Engineer: What surface does the binder cover?

Analyst: A mostly helical face of a DUF2063 domain-containing protein from Nitrosomonadales, where nonpolar and aromatic side chains lie among lysines and arginines.

Engineer: The target sequence is: MNNDREHIALSAYLNLLERNGISKMLIRQRELVILKLIPYLEEIHTDGFSFRNAVDTYFKQIDQSQWATCLPVIRDYFSFWSNDIKAIIALNQDHAFGVNPTEWAPIEADLKQLWNSLDEIILTTSEAQPLESYEMELRKSGADDFFVVACKKLVKLLLLLLRSAPHKQPVAYRKALDANLTLFSSAEAYKVSLKVGREFYYFWKGDASAPNFMQPALAMAA

The starting 90-residue minibinder is: MNKEEVKELVEEIVEEFIETDDVELFEDIIERLDEIFDDNPDIFDEDTYEEKLSKIENLWFNYSGYDGEEKLSDFKEEMTELLNGLLSLL

Backbone model:
């Protein structure tokens, strides 16, 4: 009851994300950030100074590595919490809610060049078929076009790493996934890369029940 | 290798798995199982064997350390059951 205003604002934010085609996984990740913030918003004045102080208090309780991924979510939420209709309209028109794959560019320069060229890579039939099946399941789960492109790039990178493996076996897949996870500094990119890698494994392996292993969004603070 | 020799290798793997809690050794066990299957296609020529290996590999992949180690005892119990199930087919 005391948090009704904050939860109504959260619902409005999440509904706008859904209408803009943001995947359920990413919506859940943003939901979890705000749900953890809401207790710090109890009984404060509805102004930017009070909100900023509450966010600072919350950030003292979480790992500094999470601040950069949480802050954009909290900034978007503020428009709903403060009921700033102009800001909400601007967010919707700018499509600023989506995950921006260009922010996930690999750290190393050689890998940035590869990352930018992945759409031009020609896959073998045995590589392309499981990726097409995985893409179909991503779209069924509500993934938007930008997210699907990012996931396909992550899978293509995994498949390229796997080309050097002497045998098609789970240990080789695990080693390629571990290598792929080291390429990004963003906590959000890391979590999406891990989710993609764990889900695609079943498609890559040819498991007929692969759609059943599509996982929920990982918690950003877990 | 003949079927009895393969069975002895798999028995050694099950014994090693039961005796260790070292996560890094689990990867070695999976690699050795894959090699035994690849090297003995005449013995592992039925879909039932491939199904058992796939369940073993999936369980290992899902456990493999990304989510922490709180559930090691549950993993060991389930994997031991799968490994013994593979042995029972040999």

Analyst: All structures and outcomes here are computed predictions, not laboratory measurements.

Engineer: Round 1 changes the binder by Asp28→Ser + Asn62→Glu + Tyr66→Pro. Asp28 has no steady contact, and Asn62 in helix 3 hydrogen-bonds to target Tyr202. Loop residue Tyr66 bonds to target Arg174 and Asp178 and touches Leu177, Leu181 and Leu194. Does this help or hurt?

Analyst: It is predicted to help, and becomes the incumbent, the design that further changes build on. Glu62 keeps the Tyr202 bond, while Pro66 touches only Leu194. Target Arg198 trades its salt bridge with binder Asp67 for a bond to Phe61's backbone. Proline may stiffen the loop, but the contacts don't explain the gain.

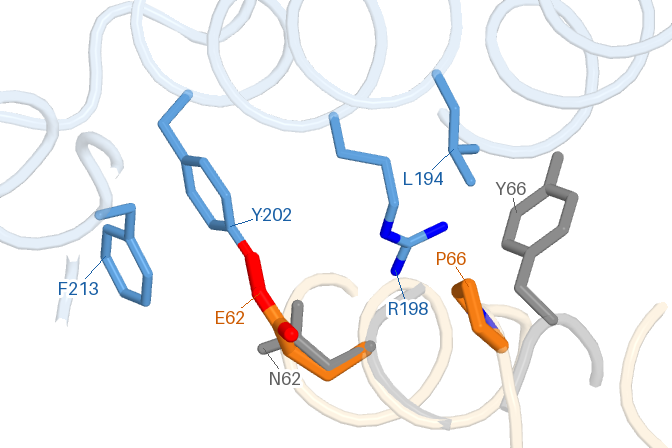
Tyr66→Pro and Asn62→Glu near target Leu194, Arg198 and Tyr202, with old side chains gray, new ones orange and target residues blue. Here and below, any dashes link polar atoms that lie close in one sampled model; a bond that most other predictions lack is treated as absent in the text.

Engineer: Round 2 is Glu27→Ile + Asp38→Leu + Glu62→Ala. In helix 2, Glu27 touches target Val171 and pairs with Lys175, while Asp38 bonds to target Gln169. Glu62 bonds to target Tyr202. Is the association less stable?

Analyst: Yes, far less in the prediction. No reliable pose emerges, perhaps because nonpolar replacements cannot make those polar bonds.

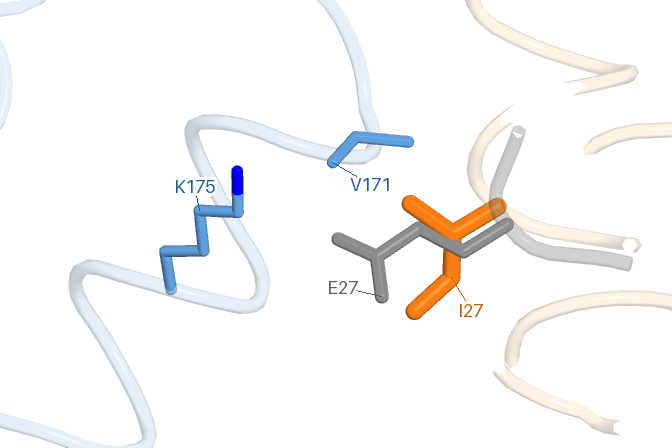
Glu27→Ile beside target Val171 and Lys175.

Engineer: Round 3 is Glu57→Met + Trp60→Leu + Phe61→Tyr, all in helix 3. Glu57 pairs with target Lys205, Trp60 covers target Pro170, Val171 and Arg174, and Phe61 sits among target Tyr173, Arg174, Arg198 and Tyr201. Is binding worse or better?

Analyst: Much worse, by prediction, with no dependable placement. Losing a salt bridge while reshaping both aromatic side chains probably spoils the fit.

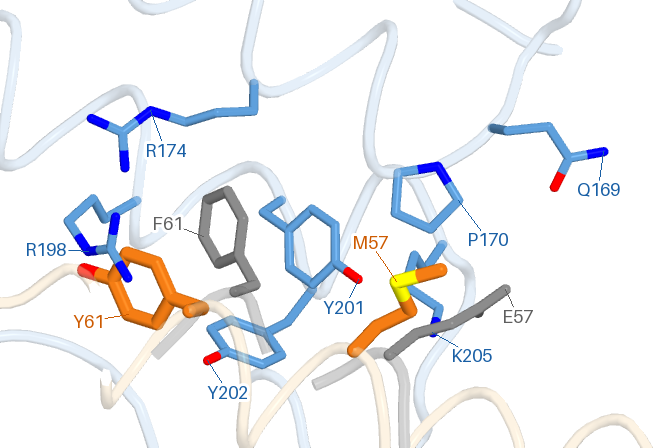
Phe61→Tyr and Glu57→Met near target Pro170, Arg198, Tyr201 and Lys205.

Engineer: Round 4 is Asp38→Tyr + Trp60→Phe, altering the bond to target Gln169 and the cover over Pro170, Val171 and Arg174. Could that cost some grip?

Analyst: Yes, the modelled grip loosens sharply, and the pose is uncertain. A smaller ring may cover that patch poorly, though neither change is isolated.

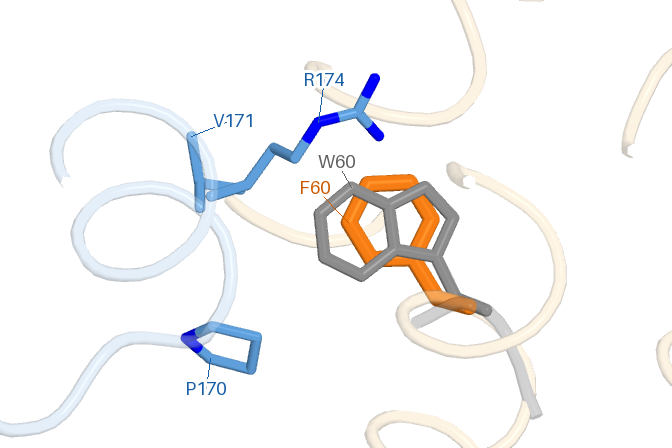
Trp60→Phe against target Pro170, Val171 and Arg174.

Engineer: Round 5 is Ser54→Glu + Asn58→Asp + Ser64→Ala, in helix 3. Ser54 hydrogen-bonds to target Lys205, Asn58 to Lys205 and Asp207, and Ser64 to Arg174. Does this favor or disfavor binding?

Analyst: It strongly disfavors predicted binding, leaving no trustworthy pose. Asp58 could repel target Asp207, and alanine lacks serine's hydroxyl.

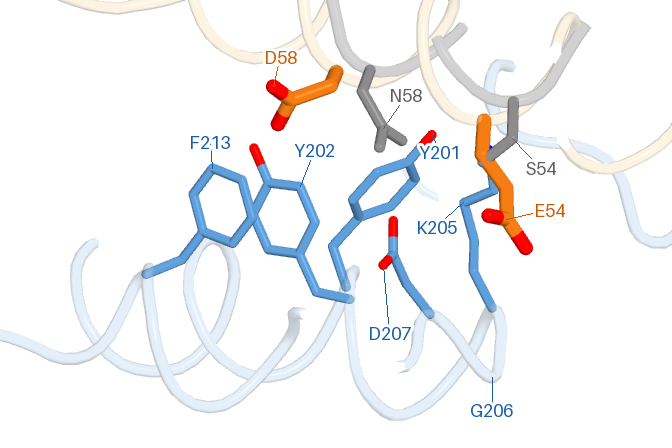
Asn58→Asp and Ser54→Glu near target Tyr202, Lys205 and Asp207.

Engineer: Round 6 is Glu24→Leu + Asp34→His + Asp38→Tyr, in helix 2. Glu24 has no lasting contact, and both aspartates meet target Gln169. What happens to affinity?

Analyst: Predicted affinity rises, making this the incumbent. His34 bonds to target His167 and the Lys168 backbone and rests on Gln169 and Pro170. Tyr38 leans on His167. Binder Glu35 gains bonds to target His167 and Gln169, while Glu27 loses its salt bridge and Leu24 stays unengaged. Better coverage of this target loop probably helps. Since Tyr38 is tolerated here, suspicion for round 4 shifts toward Trp60→Phe.

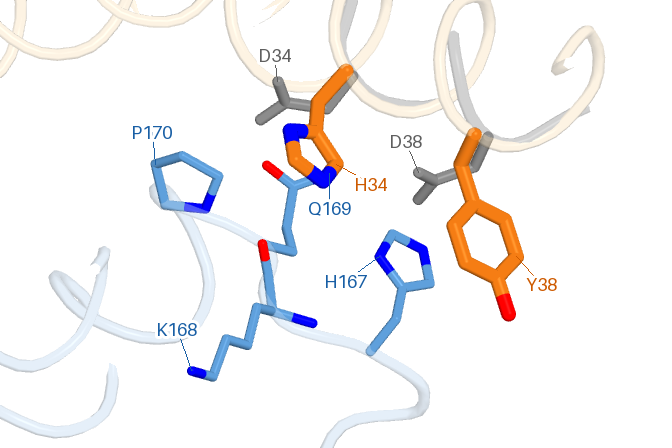
Asp34→His and Asp38→Tyr along target His167, Lys168, Gln169 and Pro170.

Engineer: Round 7 is Glu27→Tyr + Tyr49→Glu + Asn58→Tyr. Glu27 touches target Val171, Tyr49 in helix 3 grazes target Lys205, and Asn58 meets target Tyr202, Lys205 and Asp207. Help or hurt?

Analyst: It hurts badly in the prediction, and the binder has no clear placement. Tyrosine may be too bulky for Asn58's polar niche.

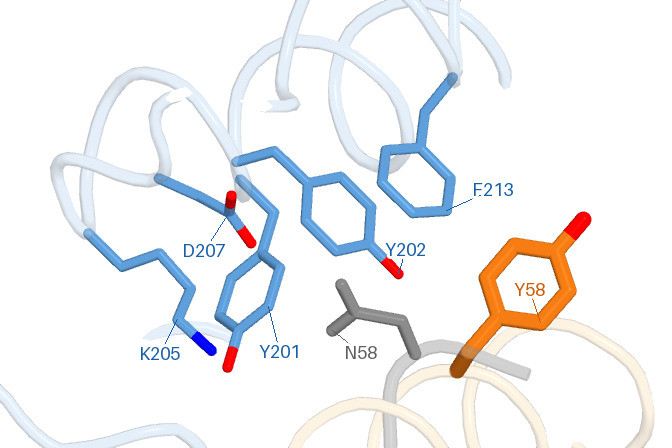
Asn58→Tyr among target Tyr201, Tyr202, Lys205 and Asp207.

Engineer: Round 8 is Leu25→Ile + Tyr63→Phe, in helices 2 and 3. Neither old residue steadily touches the target. Does the association become less stable?

Analyst: No, it is computed to be far more stable, and this becomes the incumbent. Phe63 lies against target Lys24 and bonds to it through the backbone. Binder Asp22 now pairs with target Arg28, which binder Val23 and Leu24 also touch, though Phe61 loses its bond to target Arg198. The changes may adjust the binder's packing so that it reaches another target helix.

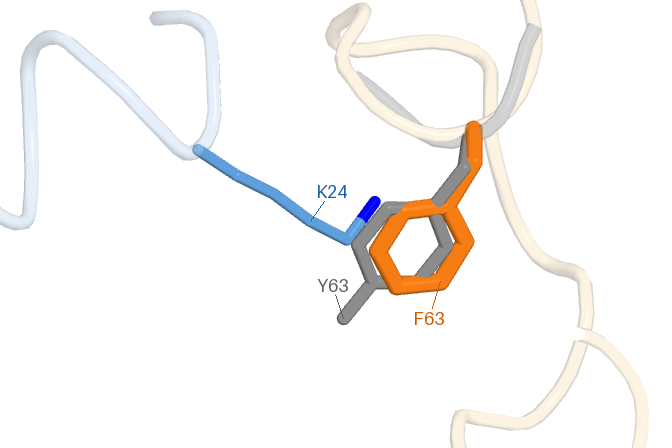
Tyr63→Phe beside target Lys24.

Engineer: Round 9 is Val23→Pro + Glu35→Asp + Gly85→Asn. Val23 in helix 2 touches target Lys24, Met25 and Arg28, and Glu35 bonds to target His167 and Gln169. Gly85 in helix 4 has no steady partner. Could the grip suffer?

Analyst: Yes, the predicted grip loosens greatly. Asp35 keeps those bonds, but Pro23 disengages and binder Asp22 loses its salt bridge. That suggests damage around target Arg28.

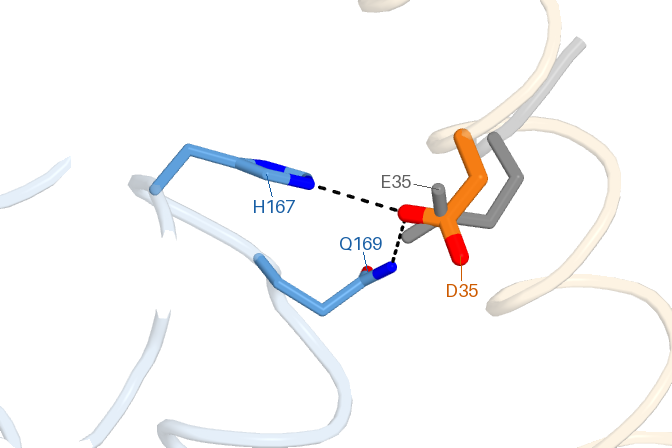
Glu35→Asp beside target His167 and Gln169.

Engineer: Round 10 is Asp22→Ser + Gly68→Ser, both in loops. Asp22 pairs with target Arg28, and Gly68's backbone bonds to target Lys24. Is binding favored or disfavored?

Analyst: Disfavored, according to the prediction. Neither serine holds a contact, and binder Val23 and Leu24 leave target Arg28. The salt bridge may anchor that neighboring packing.

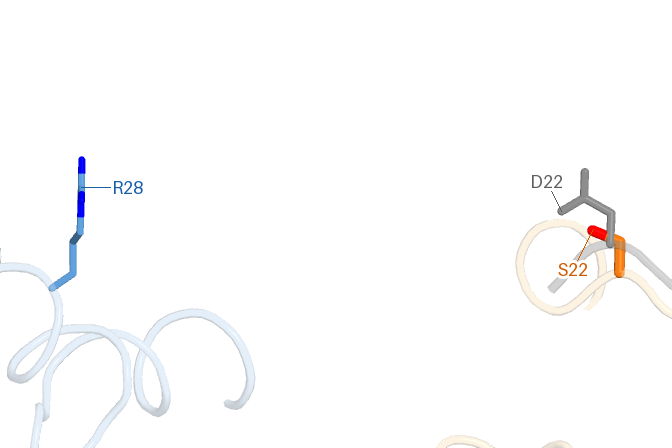
Asp22→Ser beside target Arg28.

Engineer: Round 11 is Val14→Ile + Asp22→Ser + Ile43→Val. Asp22 pairs with target Arg28, while Val14 in helix 1 and Ile43 in a loop lack steady target contacts. What does this do to affinity?

Analyst: It lowers predicted affinity greatly. The pose shifts, and the salt bridge and packing at target Arg28 vanish again, despite added contacts with target His167. The accompanying changes may disturb the binder's own packing.

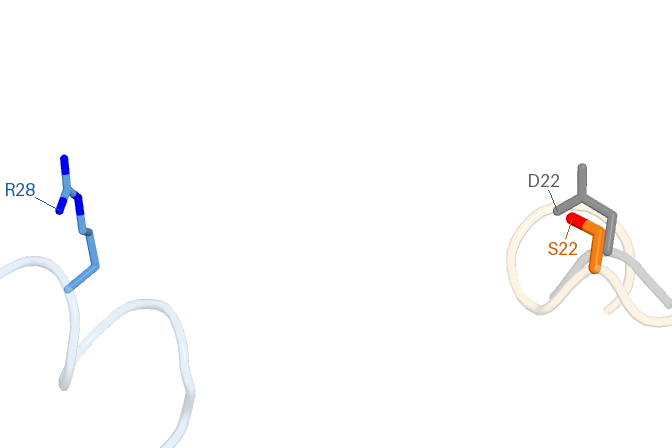
Asp22→Ser and target Arg28.

Engineer: Round 12 is Leu24→Tyr + Phe63→Tyr + Pro66→Gly. Leu24 touches target Met25, Arg28 and Gln29, Phe63 meets target Lys24, and Pro66 rests on target Gly21, Ser23 and Leu194. Does it help or hurt?

Analyst: It is expected to hurt severely. Neither tyrosine keeps a steady contact, Gly66 merely brushes target Arg198, and the bridge to target Arg28 breaks. Bulkier side chains and a looser loop could each contribute.

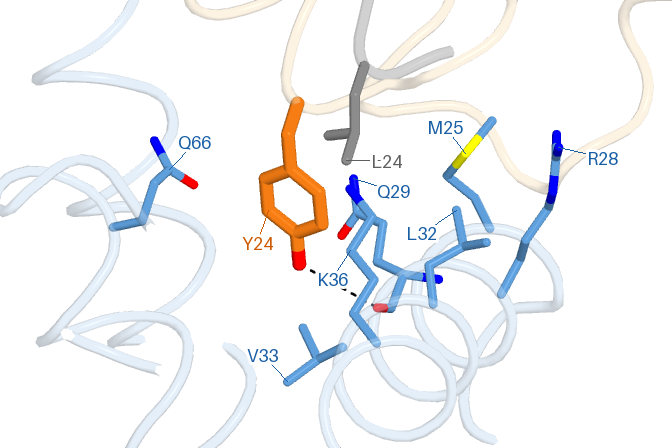
Leu24→Tyr near target Met25, Arg28 and Gln29.

Engineer: Round 13 is Tyr38→His + Ser54→Glu + Glu57→Ile. Tyr38 touches target His167, Ser54 bonds to target Lys205, and Glu57 pairs with that lysine and touches target Pro170. Is the complex less stable?

Analyst: Yes, much less as modelled, with no credible pose. Disrupting the partners of Lys205 is a plausible cause, and a glutamate at binder position 54 apparently cannot compensate.

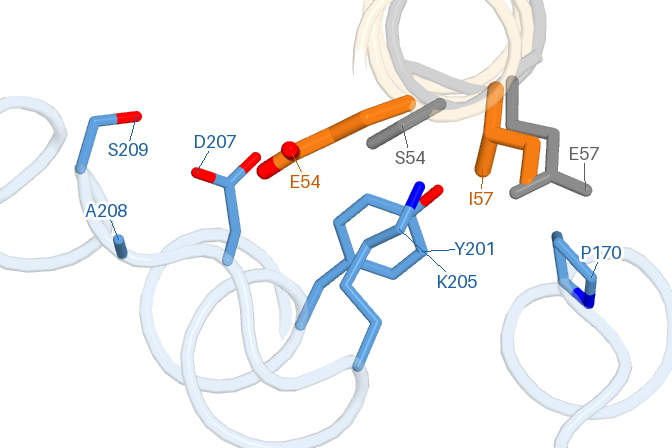
Glu57→Ile and Ser54→Glu near target Pro170, Lys205 and Asp207.

Engineer: Round 14 is Glu27→Met + Asn58→Tyr + Ser64→Tyr. Glu27 touches target Met25 and Val171, Asn58 bonds to target Tyr201, Lys205 and Asp207, and Ser64 meets target Lys24, Met25 and Arg174. Worse or better?

Analyst: Far worse, the prediction says, and the placement is unresolved. Large rings probably crowd sites that suit small polar residues.

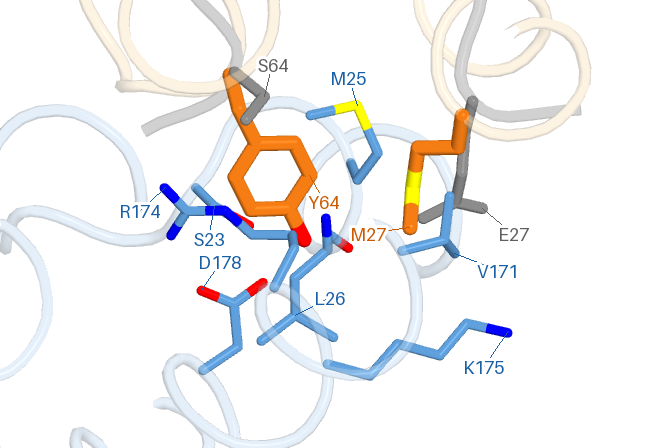
Ser64→Tyr and Glu27→Met near target Met25, Val171 and Arg174.

Engineer: Round 15 is Val23→Pro + Leu89→Ala. Val23 contacts target Lys24, Met25 and Arg28, while Leu89 in helix 4 has no regular target partner. Could this cost grip?

Analyst: Yes, the computed grip loosens. Pro23 retains only Arg28, and binder Gly68 loses its bond to target Lys24. As in round 9, proline may fit the start of helix 2 less well, though it never appears alone.

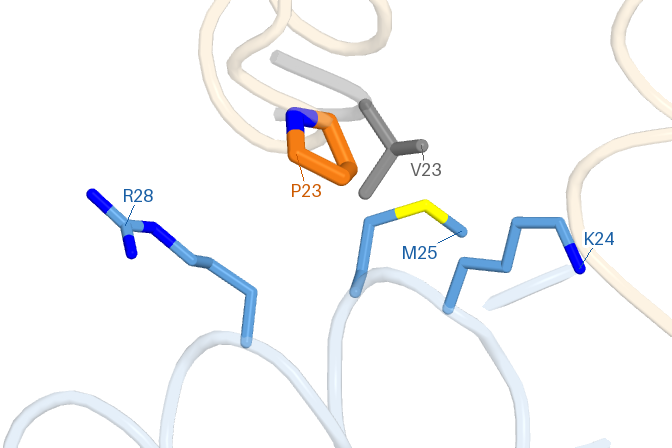
Val23→Pro beside target Lys24, Met25 and Arg28.

Engineer: Round 16 is Ile30→Tyr + Phe61→Val. Ile30 in helix 2 touches target Val171, and Phe61 nestles among target Tyr173, Arg174, Leu177, Arg198 and Tyr201. Does this favor or disfavor binding?

Analyst: It heavily disfavors predicted binding, and no convincing pose remains. Valine probably underfills the pocket, while tyrosine may crowd Val171.

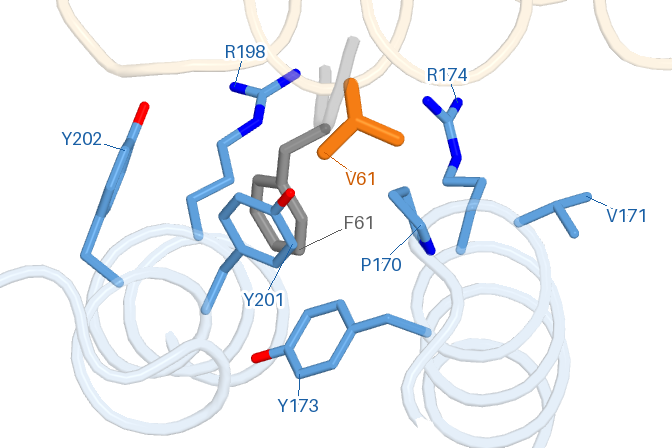
Phe61→Val among target Tyr173, Arg174, Arg198 and Tyr201.

Engineer: Which design is best overall?

Analyst: The round 8 incumbent, which carries the changes from rounds 1, 6 and 8. It has a confidently modelled interface and is predicted to bind far better than the start.

Its sequence is: MNKEEVKELVEEIVEEFIETDDVLIFESIIERLHEIFYDNPDIFDEDTYEEKLSKIENLWFEFSGPDGEEKLSDFKEEMTELLNGLLSLL

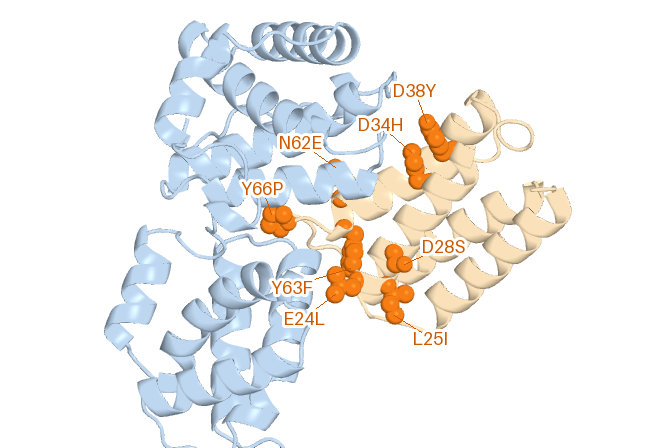
The final complex, with the target pale blue, the binder pale orange and side chains that differ from the start as orange spheres.

Engineer: What does this target want from a binder?

Analyst: The changes come in groups, so individual preferences are inferred. The predictions favor an aromatic center, with binder Trp60 over target Pro170 and Val171, and Phe61 in the pocket by target Tyr173 and Tyr201. Around it they favor small polar residues at binder positions 54, 58 and 64, with Glu57 and Glu62 facing target Lys205 and Arg198.

At one edge, binder His34, Glu35 and Tyr38 suit the target's His167 loop. At the other, acidic Asp22 and nonpolar Val23, Leu24, Phe63 and Pro66 on the binder engage the target from Gly21 to Gln29. The predictions argue against shrinking the central aromatics, crowding the small polar sites, removing those salt bridges or putting proline at binder position 23.